Sequence variants of a minibinder against the UPF0125 protein CR105_07535

A tyrosine, on a loop just beyond the end of a strand, is the landmark of the site studied here on CR105_07535, a UPF0125 protein from Oxalobacteraceae. All structures are predicted, and all changes in binding are computed from them rather than measured.

Target sequence: MADMLPVAVCYATPTMELLREFEVAPGTTIGEALTQSGVLDELGIGIDSCPVGIFAKKKPLDTVLRAQDRIEIYRPLVADPKDSRRRRAVKKQG

Starting binder: SRRELMRVYERIKRIAEEKPFEEARREYFRALRNLRRRGYSRRDVTIMAVLLAHIIYDNFGKFPD

The two are predicted to dock like this:
Amino acid sequence: MADMLPVAVCYATPTMELLREFEVAPGTTIGEALTQSGVLDELGIGIDSCPVGIFAKKKPLDTVLRAQDRIEIYRPLVADPKDSRRRRAVKKQG
Amino acid sequence: SRRELMRVYERIKRIAEEKPFEEARREYFRALRNLRRRGYSRRDVTIMAVLLAHIIYDNFGKFPD
């Protein structure tokens, strides 16, 4: 029996937070862990559409996980960068 | 408290919108250090780290580390 590695996945926005802890086999990559955990389906995002990282450092999906790694999912830029620079007021249309 | 965490979020958001990357990066790490010093759990600090890094990415196209 291979020793399993405890890892976590985190995704956070102002209105939503997901932190899921689970175990992976040694040699598992970030991409494999995200697929196996089902979090991508839960978030409704594609594996190639989001930057991911570990401890605020961007990592490629083929990064091999170590015990206690925390995978961080960041949403892709869906807003036009021009909007961010213009500092538009957020419309609250309920 | 959650309200305090949201105030930290709003402060870093404003800094990322108005200040250069290196200042926003510095304030990102300072905010996380302060949360740890105030006794927030590892869970809360992890969630804030991801949330605040996302703000920096949204504004600069690059991560704080």
């Amino acid at each position: 029996m291979a020793d399993m590695l405890p890892v976590a996945v985190c995704y956070a926005t102002p209105t939503m937070e997901l932190l899921r802890e689970f175990e992976v086999a040694p040699g598992t990559t970030i991409g494999e862990a995200l697929t196996q955990s089902g979090v991508l389906d839960e978030l409704g995002i594609g594996i190639d559409s989001c930057p991911v990282g570990i401890f605020a450092k961007k990592k490629p999906l083929d990064t091999v996980l170590r015990a206690q790694d925390r995978i961080e999912i960041y949403r892709p830029l869906v807003a036009d960068p021009k909007d961010s620079r213009r500092r538009r007021a957020v419309k609250k249309q309920g | 408290s959650r309200r305090e965490l949201m105030r930290v979020y709003e402060r870093i958001k404003r800094i990322a919108e108005e200040k250069p990357f290196e200042e926003a990066r510095r304030e990102y790490f300072r905010a996380l250090r302060n949360l740890r010093r105030r006794g927030y759990s590892r869970r809360d600090v992890t969630i804030m780290a991801v949330l605040l890094a996302h703000i920096i990415y949204d504004n600069f196209g690059k991560f704080p580390d």

The binder's third helix lies across target C10, A12 and E17 and reaches this tyrosine, Y74, while its C-terminal loop meets the target loop at A56, K57 and K58. Each step is made on, and compared with, the parent sequence, meaning the best design so far. Replacements are always in the binder.

Step 1. The variant L51→N is predicted to destabilize binding. In the third helix, binder L51 rests against target A12, T13 and P14. Asparagine yields no reliable pose, so the loss of a nonpolar fit is only an inference. The parent sequence is kept.

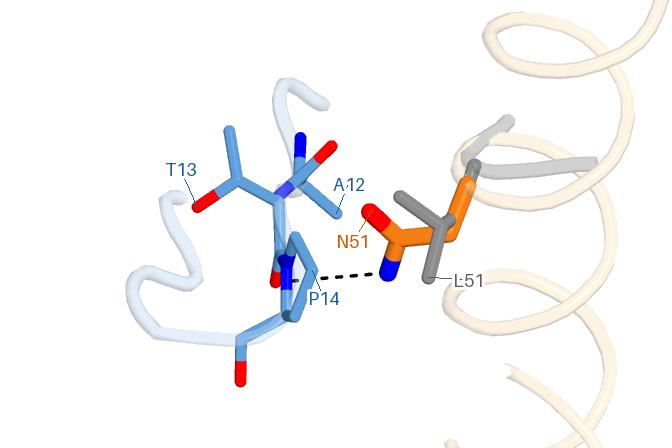
L51→N beside target A12, T13 and P14, with the old side chain gray, the new one orange and target residues blue. Only one of the repeated predictions is pictured each time, with dashes for its possible hydrogen bonds; the text counts only contacts that most of the models share.

Step 2. Carrying I47→L, the modelled complex appears less stable than with the parent sequence, which is retained. Binder I47, in the third helix, lies against target E17. The variant cannot be placed with confidence, but since the two side chains are isomers, shape probably matters here.

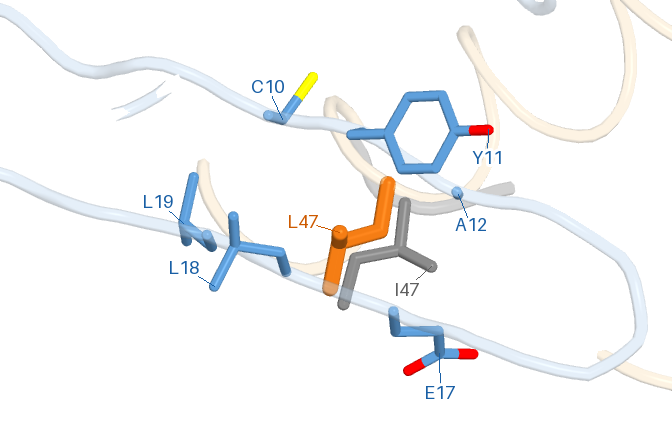
I47→L with target C10, A12, E17 and L19.

Step 3. The replacement L51→Y is made, and predicted binding declines. No dependable pose shows what becomes of leucine's contacts with target A12, T13 and P14, although an aromatic ring may fit them poorly. Leucine stays.

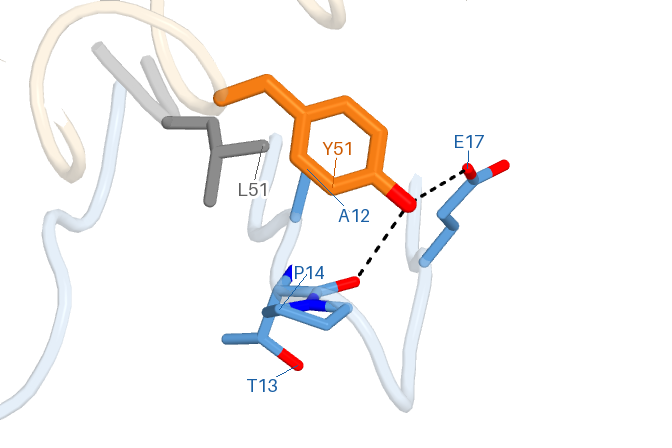
L51→Y with target A12, T13, P14 and E17.

Step 4. The variant combining E17→F and Y57→K is predicted to be destabilizing and is set aside. Binder E17, in the first helix, only grazes target R87, whereas binder Y57, in the third, covers target P51 and L77. A charged lysine may suit that nonpolar pair less well, but the pose is uncertain and the two effects cannot be separated.

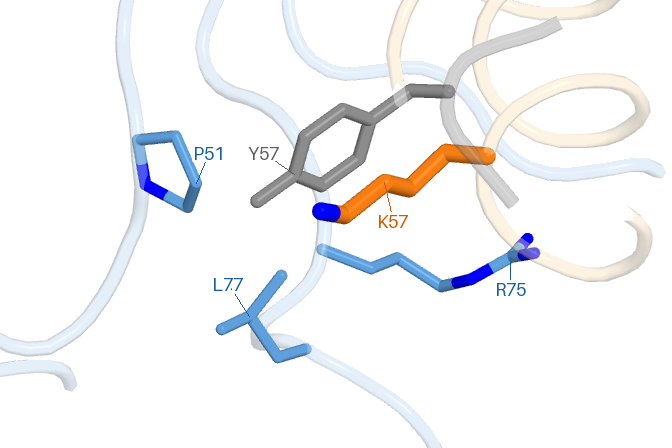
Y57→K with target P51, R75 and L77.

Step 5. Carrying F63→L, the modelled complex appears far more stable. In the binder's terminal loop, phenylalanine meets target P51, K58 and Y74; leucine keeps the last two and exchanges P51 for A56 and K57. The pose shifts, and binder H54 gains contact with target Y11 and a hydrogen bond to the backbone of target A12. Binder Y28 and V50 leave target A56 and Y74, respectively, and binder T46 loses its hydrogen bond to target R70. The smaller side chain may seat the loop well enough to outweigh these losses. This variant becomes the parent sequence.

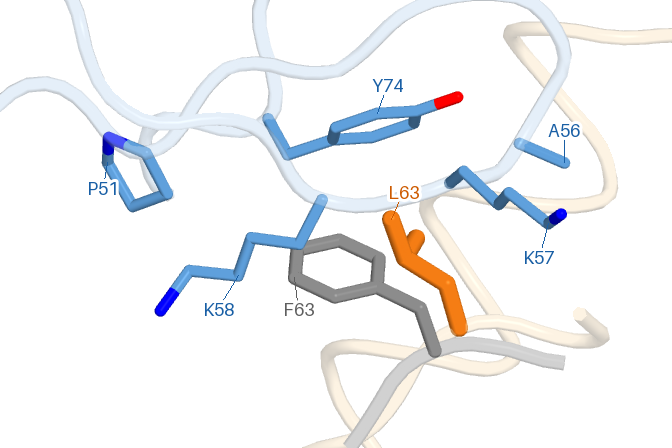
F63→L with target P51, A56, K57, K58 and Y74.

Step 6. The replacements T46→G and L63→F are made, and predicted binding declines sharply. Binder T46, in the third helix, contacts target L19 and R70, whereas glycine scarcely reaches C10 and R70. Phenylalanine returns to target P51 and keeps Y74 but leaves A56, K57 and K58, and the pose shifts. Reversing step 5 probably explains part of the loss, leaving glycine's share unknown. Neither is kept.

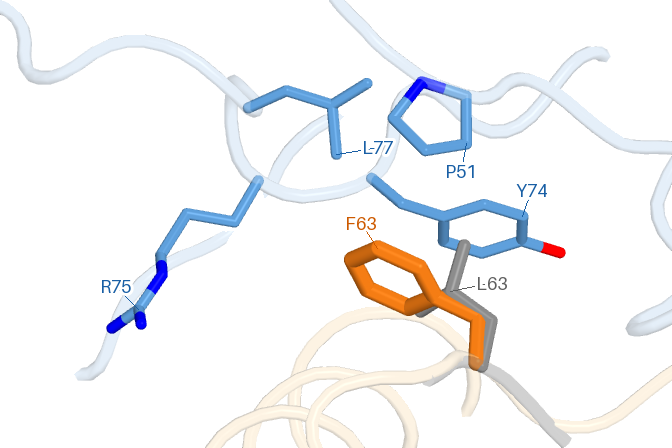
L63→F with target P51, Y74, R75 and L77, the old binder laid onto the new pose.

Step 7. The variant with I47→L and D65→I is predicted to be strongly destabilizing and is dropped. Leucine only brushes target E17 and nearby residues, and the binder's terminal residue moves from target K57 to K58 and Y74. In the shifted pose, binder L63 loses target A56 and binder Y57 loses target P51. Looser packing at position 47 would agree with step 2, though either replacement may contribute.

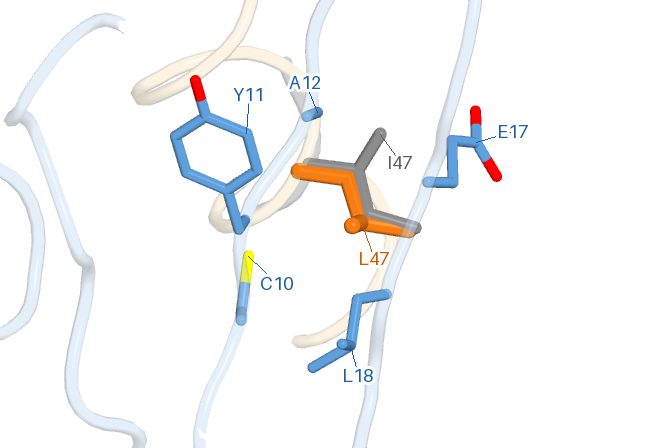
I47→L with target C10, Y11, A12, E17 and L18, the old binder laid onto the new pose.

Step 8. Carrying D65→Q, the modelled complex appears more stable. Aspartate contacts target K57; glutamine also lies against target A56 and forms a backbone-to-backbone hydrogen bond with it. Binder Y28 and P64 regain target A56 as well. Because a negative charge beside a lysine is given up, the benefit seems to come from closer pairing of the loops. The replacement joins the parent sequence.

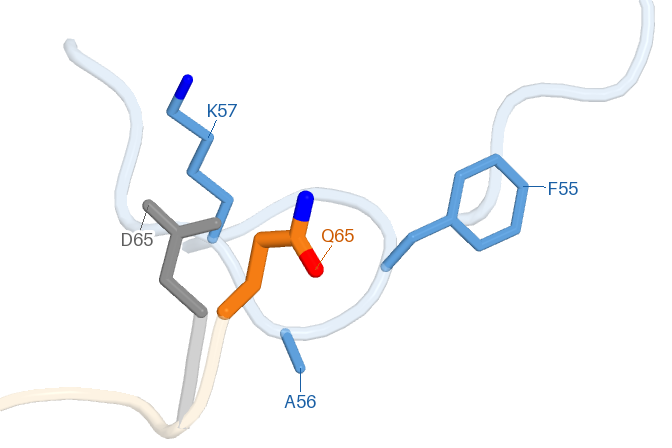
D65→Q with target F55, A56 and K57, the old binder laid onto the new pose.

Step 9. The replacement A53→M is made, and predicted binding falls steeply. Binder A53 sets its methyl group from the third helix against target Y74. Methionine gives no trustworthy pose, plausibly because a long side chain has no room there. Alanine is retained.

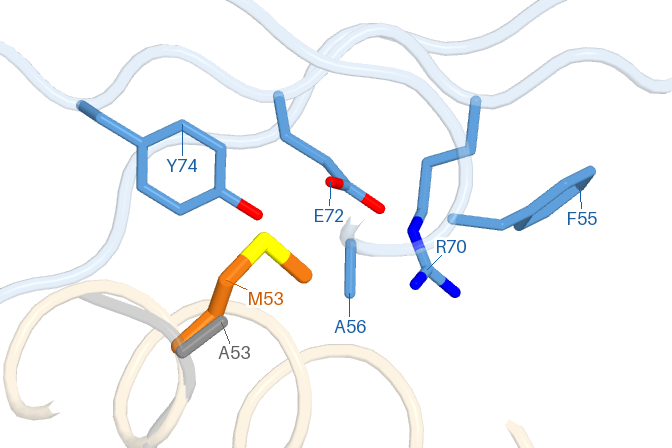
A53→M with target F55, A56, E72 and Y74, the variant laid onto the earlier pose.

Step 10. The variant Y57→M is predicted to be destabilizing. Binder Y57 now touches target P51 and K58, and methionine keeps only P51. A shift brings binder H54 and D58 against target L77, apparently without compensating for the ring's broad surface. Tyrosine stays.

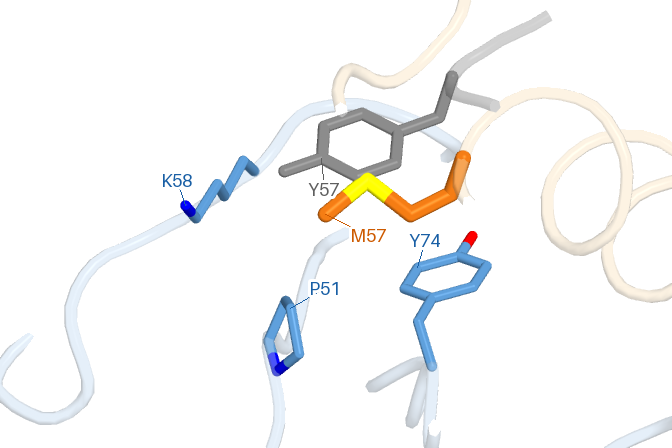
Y57→M with target P51, K58 and Y74.

Step 11. Carrying A53→L and H54→Y, the modelled complex appears far less stable. Binder H54, in the third helix, contacts target Y11 and Y74 and hydrogen-bonds to the backbone of A12 and Y74; tyrosine trades all this for target P76. Leucine reaches target A56 as well as Y74, while binder Y28 and L63 lose A56. Crowding and lost hydrogen bonds may both contribute, and neither replacement is kept.

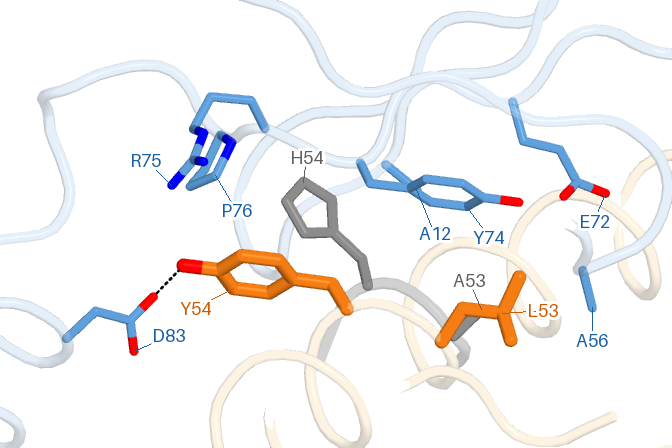
A53→L and H54→Y with target A12, A56, Y74 and P76.

Step 12. The replacements I47→T and L51→F are made, and predicted binding drops greatly. Threonine still meets target E17, and phenylalanine still meets target A12, T13 and P14. Binder Y9 loses target P14, but other contacts form, so the contacts do not explain a loss this large. The parent sequence stands.

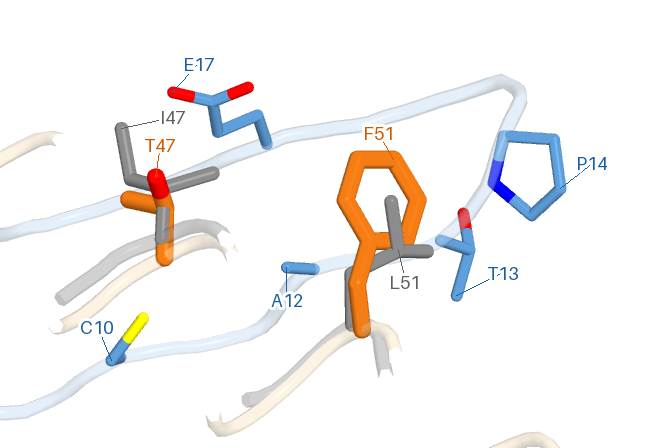
I47→T and L51→F with target A12, T13, P14 and E17.

Step 13. The variant with E17→F and L51→I is predicted to be destabilizing and is not kept. Binder position 17 stays peripheral, skimming target V90 and K91 instead of R86, and isoleucine retains leucine's partners, target A12, T13 and P14. The contacts offer no clear cause.

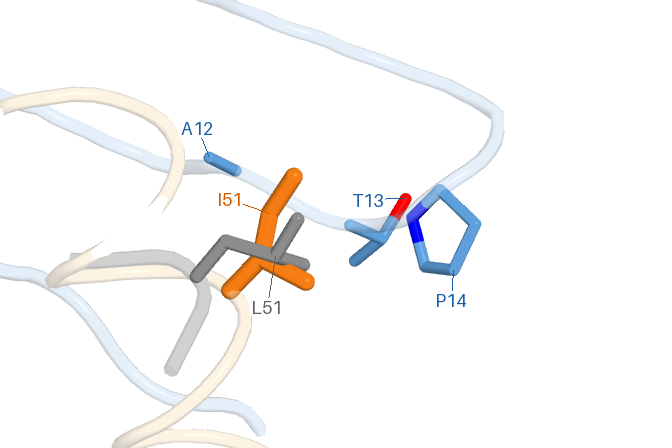
L51→I with target A12, T13 and P14.

Step 14. Carrying H54→Q and N59→T, the modelled complex appears more stable. As the pose shifts, glutamine gives up target Y11 and A12, lies along Y74 and R75, and hydrogen-bonds to the backbone of R75 instead of Y74. Further along the third helix, binder N59 hardly reaches target R87, whereas threonine contacts target K82, their backbones sharing a hydrogen bond. Either replacement could account for the gain, and both enter the parent sequence.

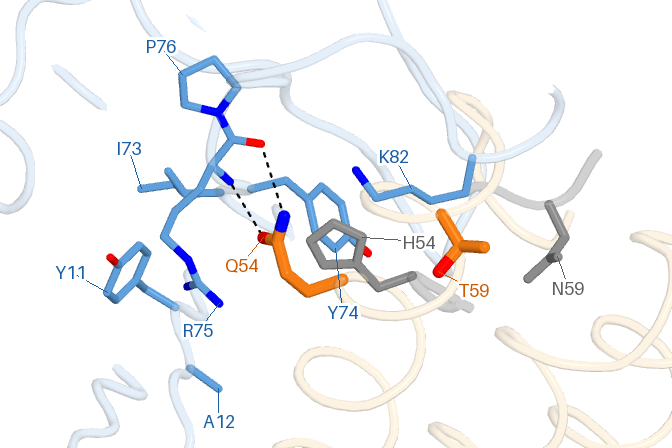
H54→Q and N59→T with target Y11, A12, Y74, R75 and K82.

Step 15. The replacement K19→Y is made, with essentially no change in predicted binding. Neither side chain at this binder loop position holds a lasting contact with the target, which probably explains the indifference. Lysine stays.

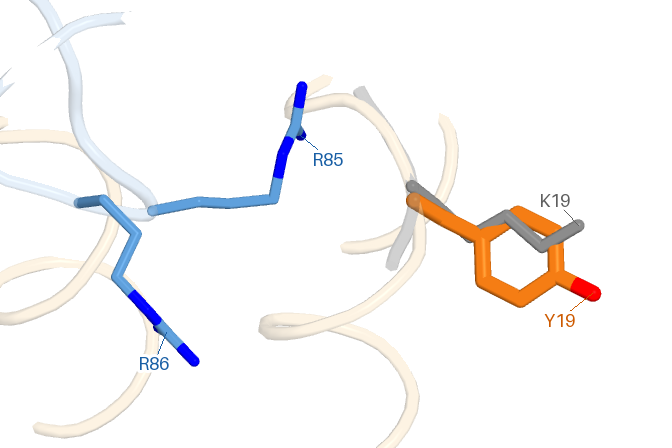
K19→Y with target R85 and R86.

Step 16. The variant D58→L is predicted to be about neutral for binding. Binder D58, in the third helix, only grazes target R75 and L77. Leucine settles against L77, and binder Q54 gains a hydrogen bond to target R75, yet these additions bring no evident benefit. The parent sequence is unchanged.

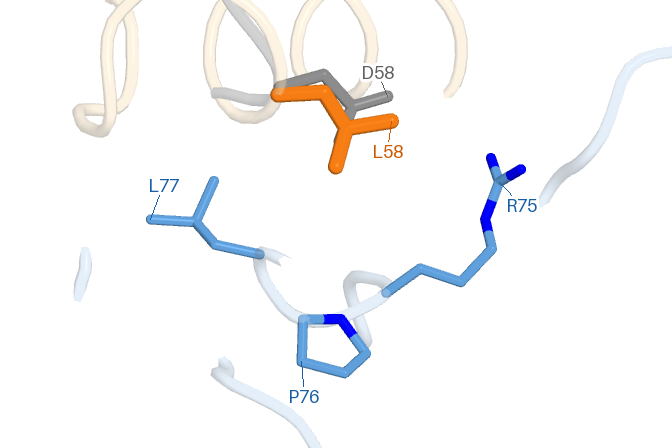
D58→L with target R75, P76 and L77.

Step 17. Carrying L51→P, the modelled complex appears far less stable. Proline keeps target A12 but loses T13 and P14, the pose shifts, and the salt bridge from binder R43 to target E17 breaks. Lacking a backbone amide hydrogen, proline may also distort the helix. Leucine is retained.

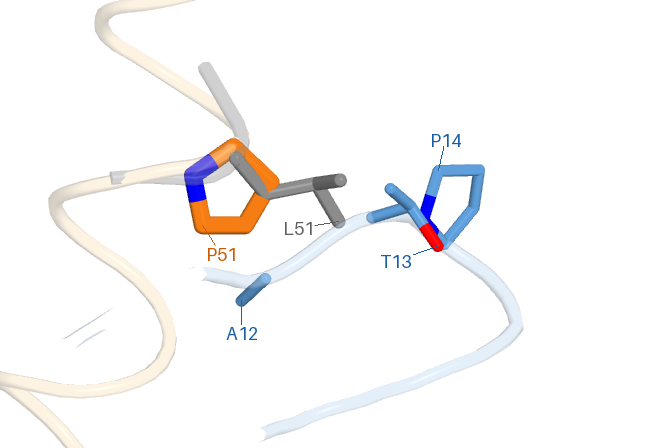
L51→P with target A12, T13 and P14.

The best design is that of step 14, which carries H54→Q, N59→T, F63→L and D65→Q. Its interface is modelled with confidence, and it is predicted to bind far better than the starting binder.

Final binder: SRRELMRVYERIKRIAEEKPFEEARREYFRALRNLRRRGYSRRDVTIMAVLLAQIIYDTFGKLPQ

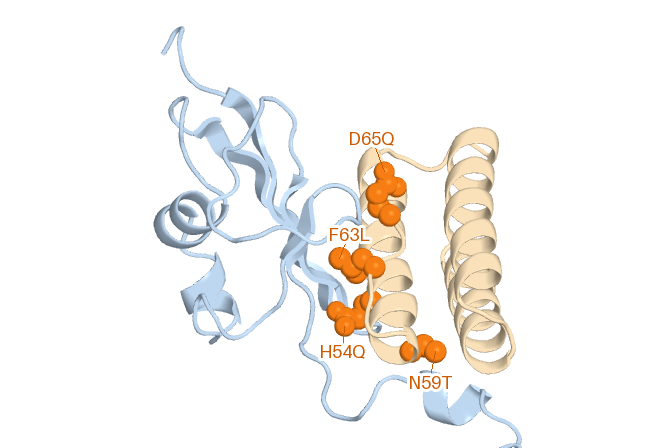
The whole final complex, with the target pale blue, the binder pale orange and side chains that differ from the start as orange spheres.

Against this target, the predictions favor a helix with closely fitted side chains: isoleucine at binder position 47 against target E17, leucine at 51 against target A12, T13 and P14, a small alanine at 53 against target Y74, and tyrosine at 57 over target P51 and L77. Binder R43 adds a salt bridge to target E17, and binder T46 and V50 cover the strands around target C10, although none of these three is varied alone. Glutamine at 54 and threonine at 59 are favored as a pair, both residues hydrogen-bonding to the target backbone. In the terminal loop, leucine at 63 and glutamine at 65 are preferred against target A56 and K57.

The predictions disfavor bulk at binder position 53, leucine at 47, methionine at 57, phenylalanine at 63 and every tested variant that replaces L51, with proline the most costly of the single replacements there. Added nonpolar surface at binder positions 19 or 58 is expected to gain little.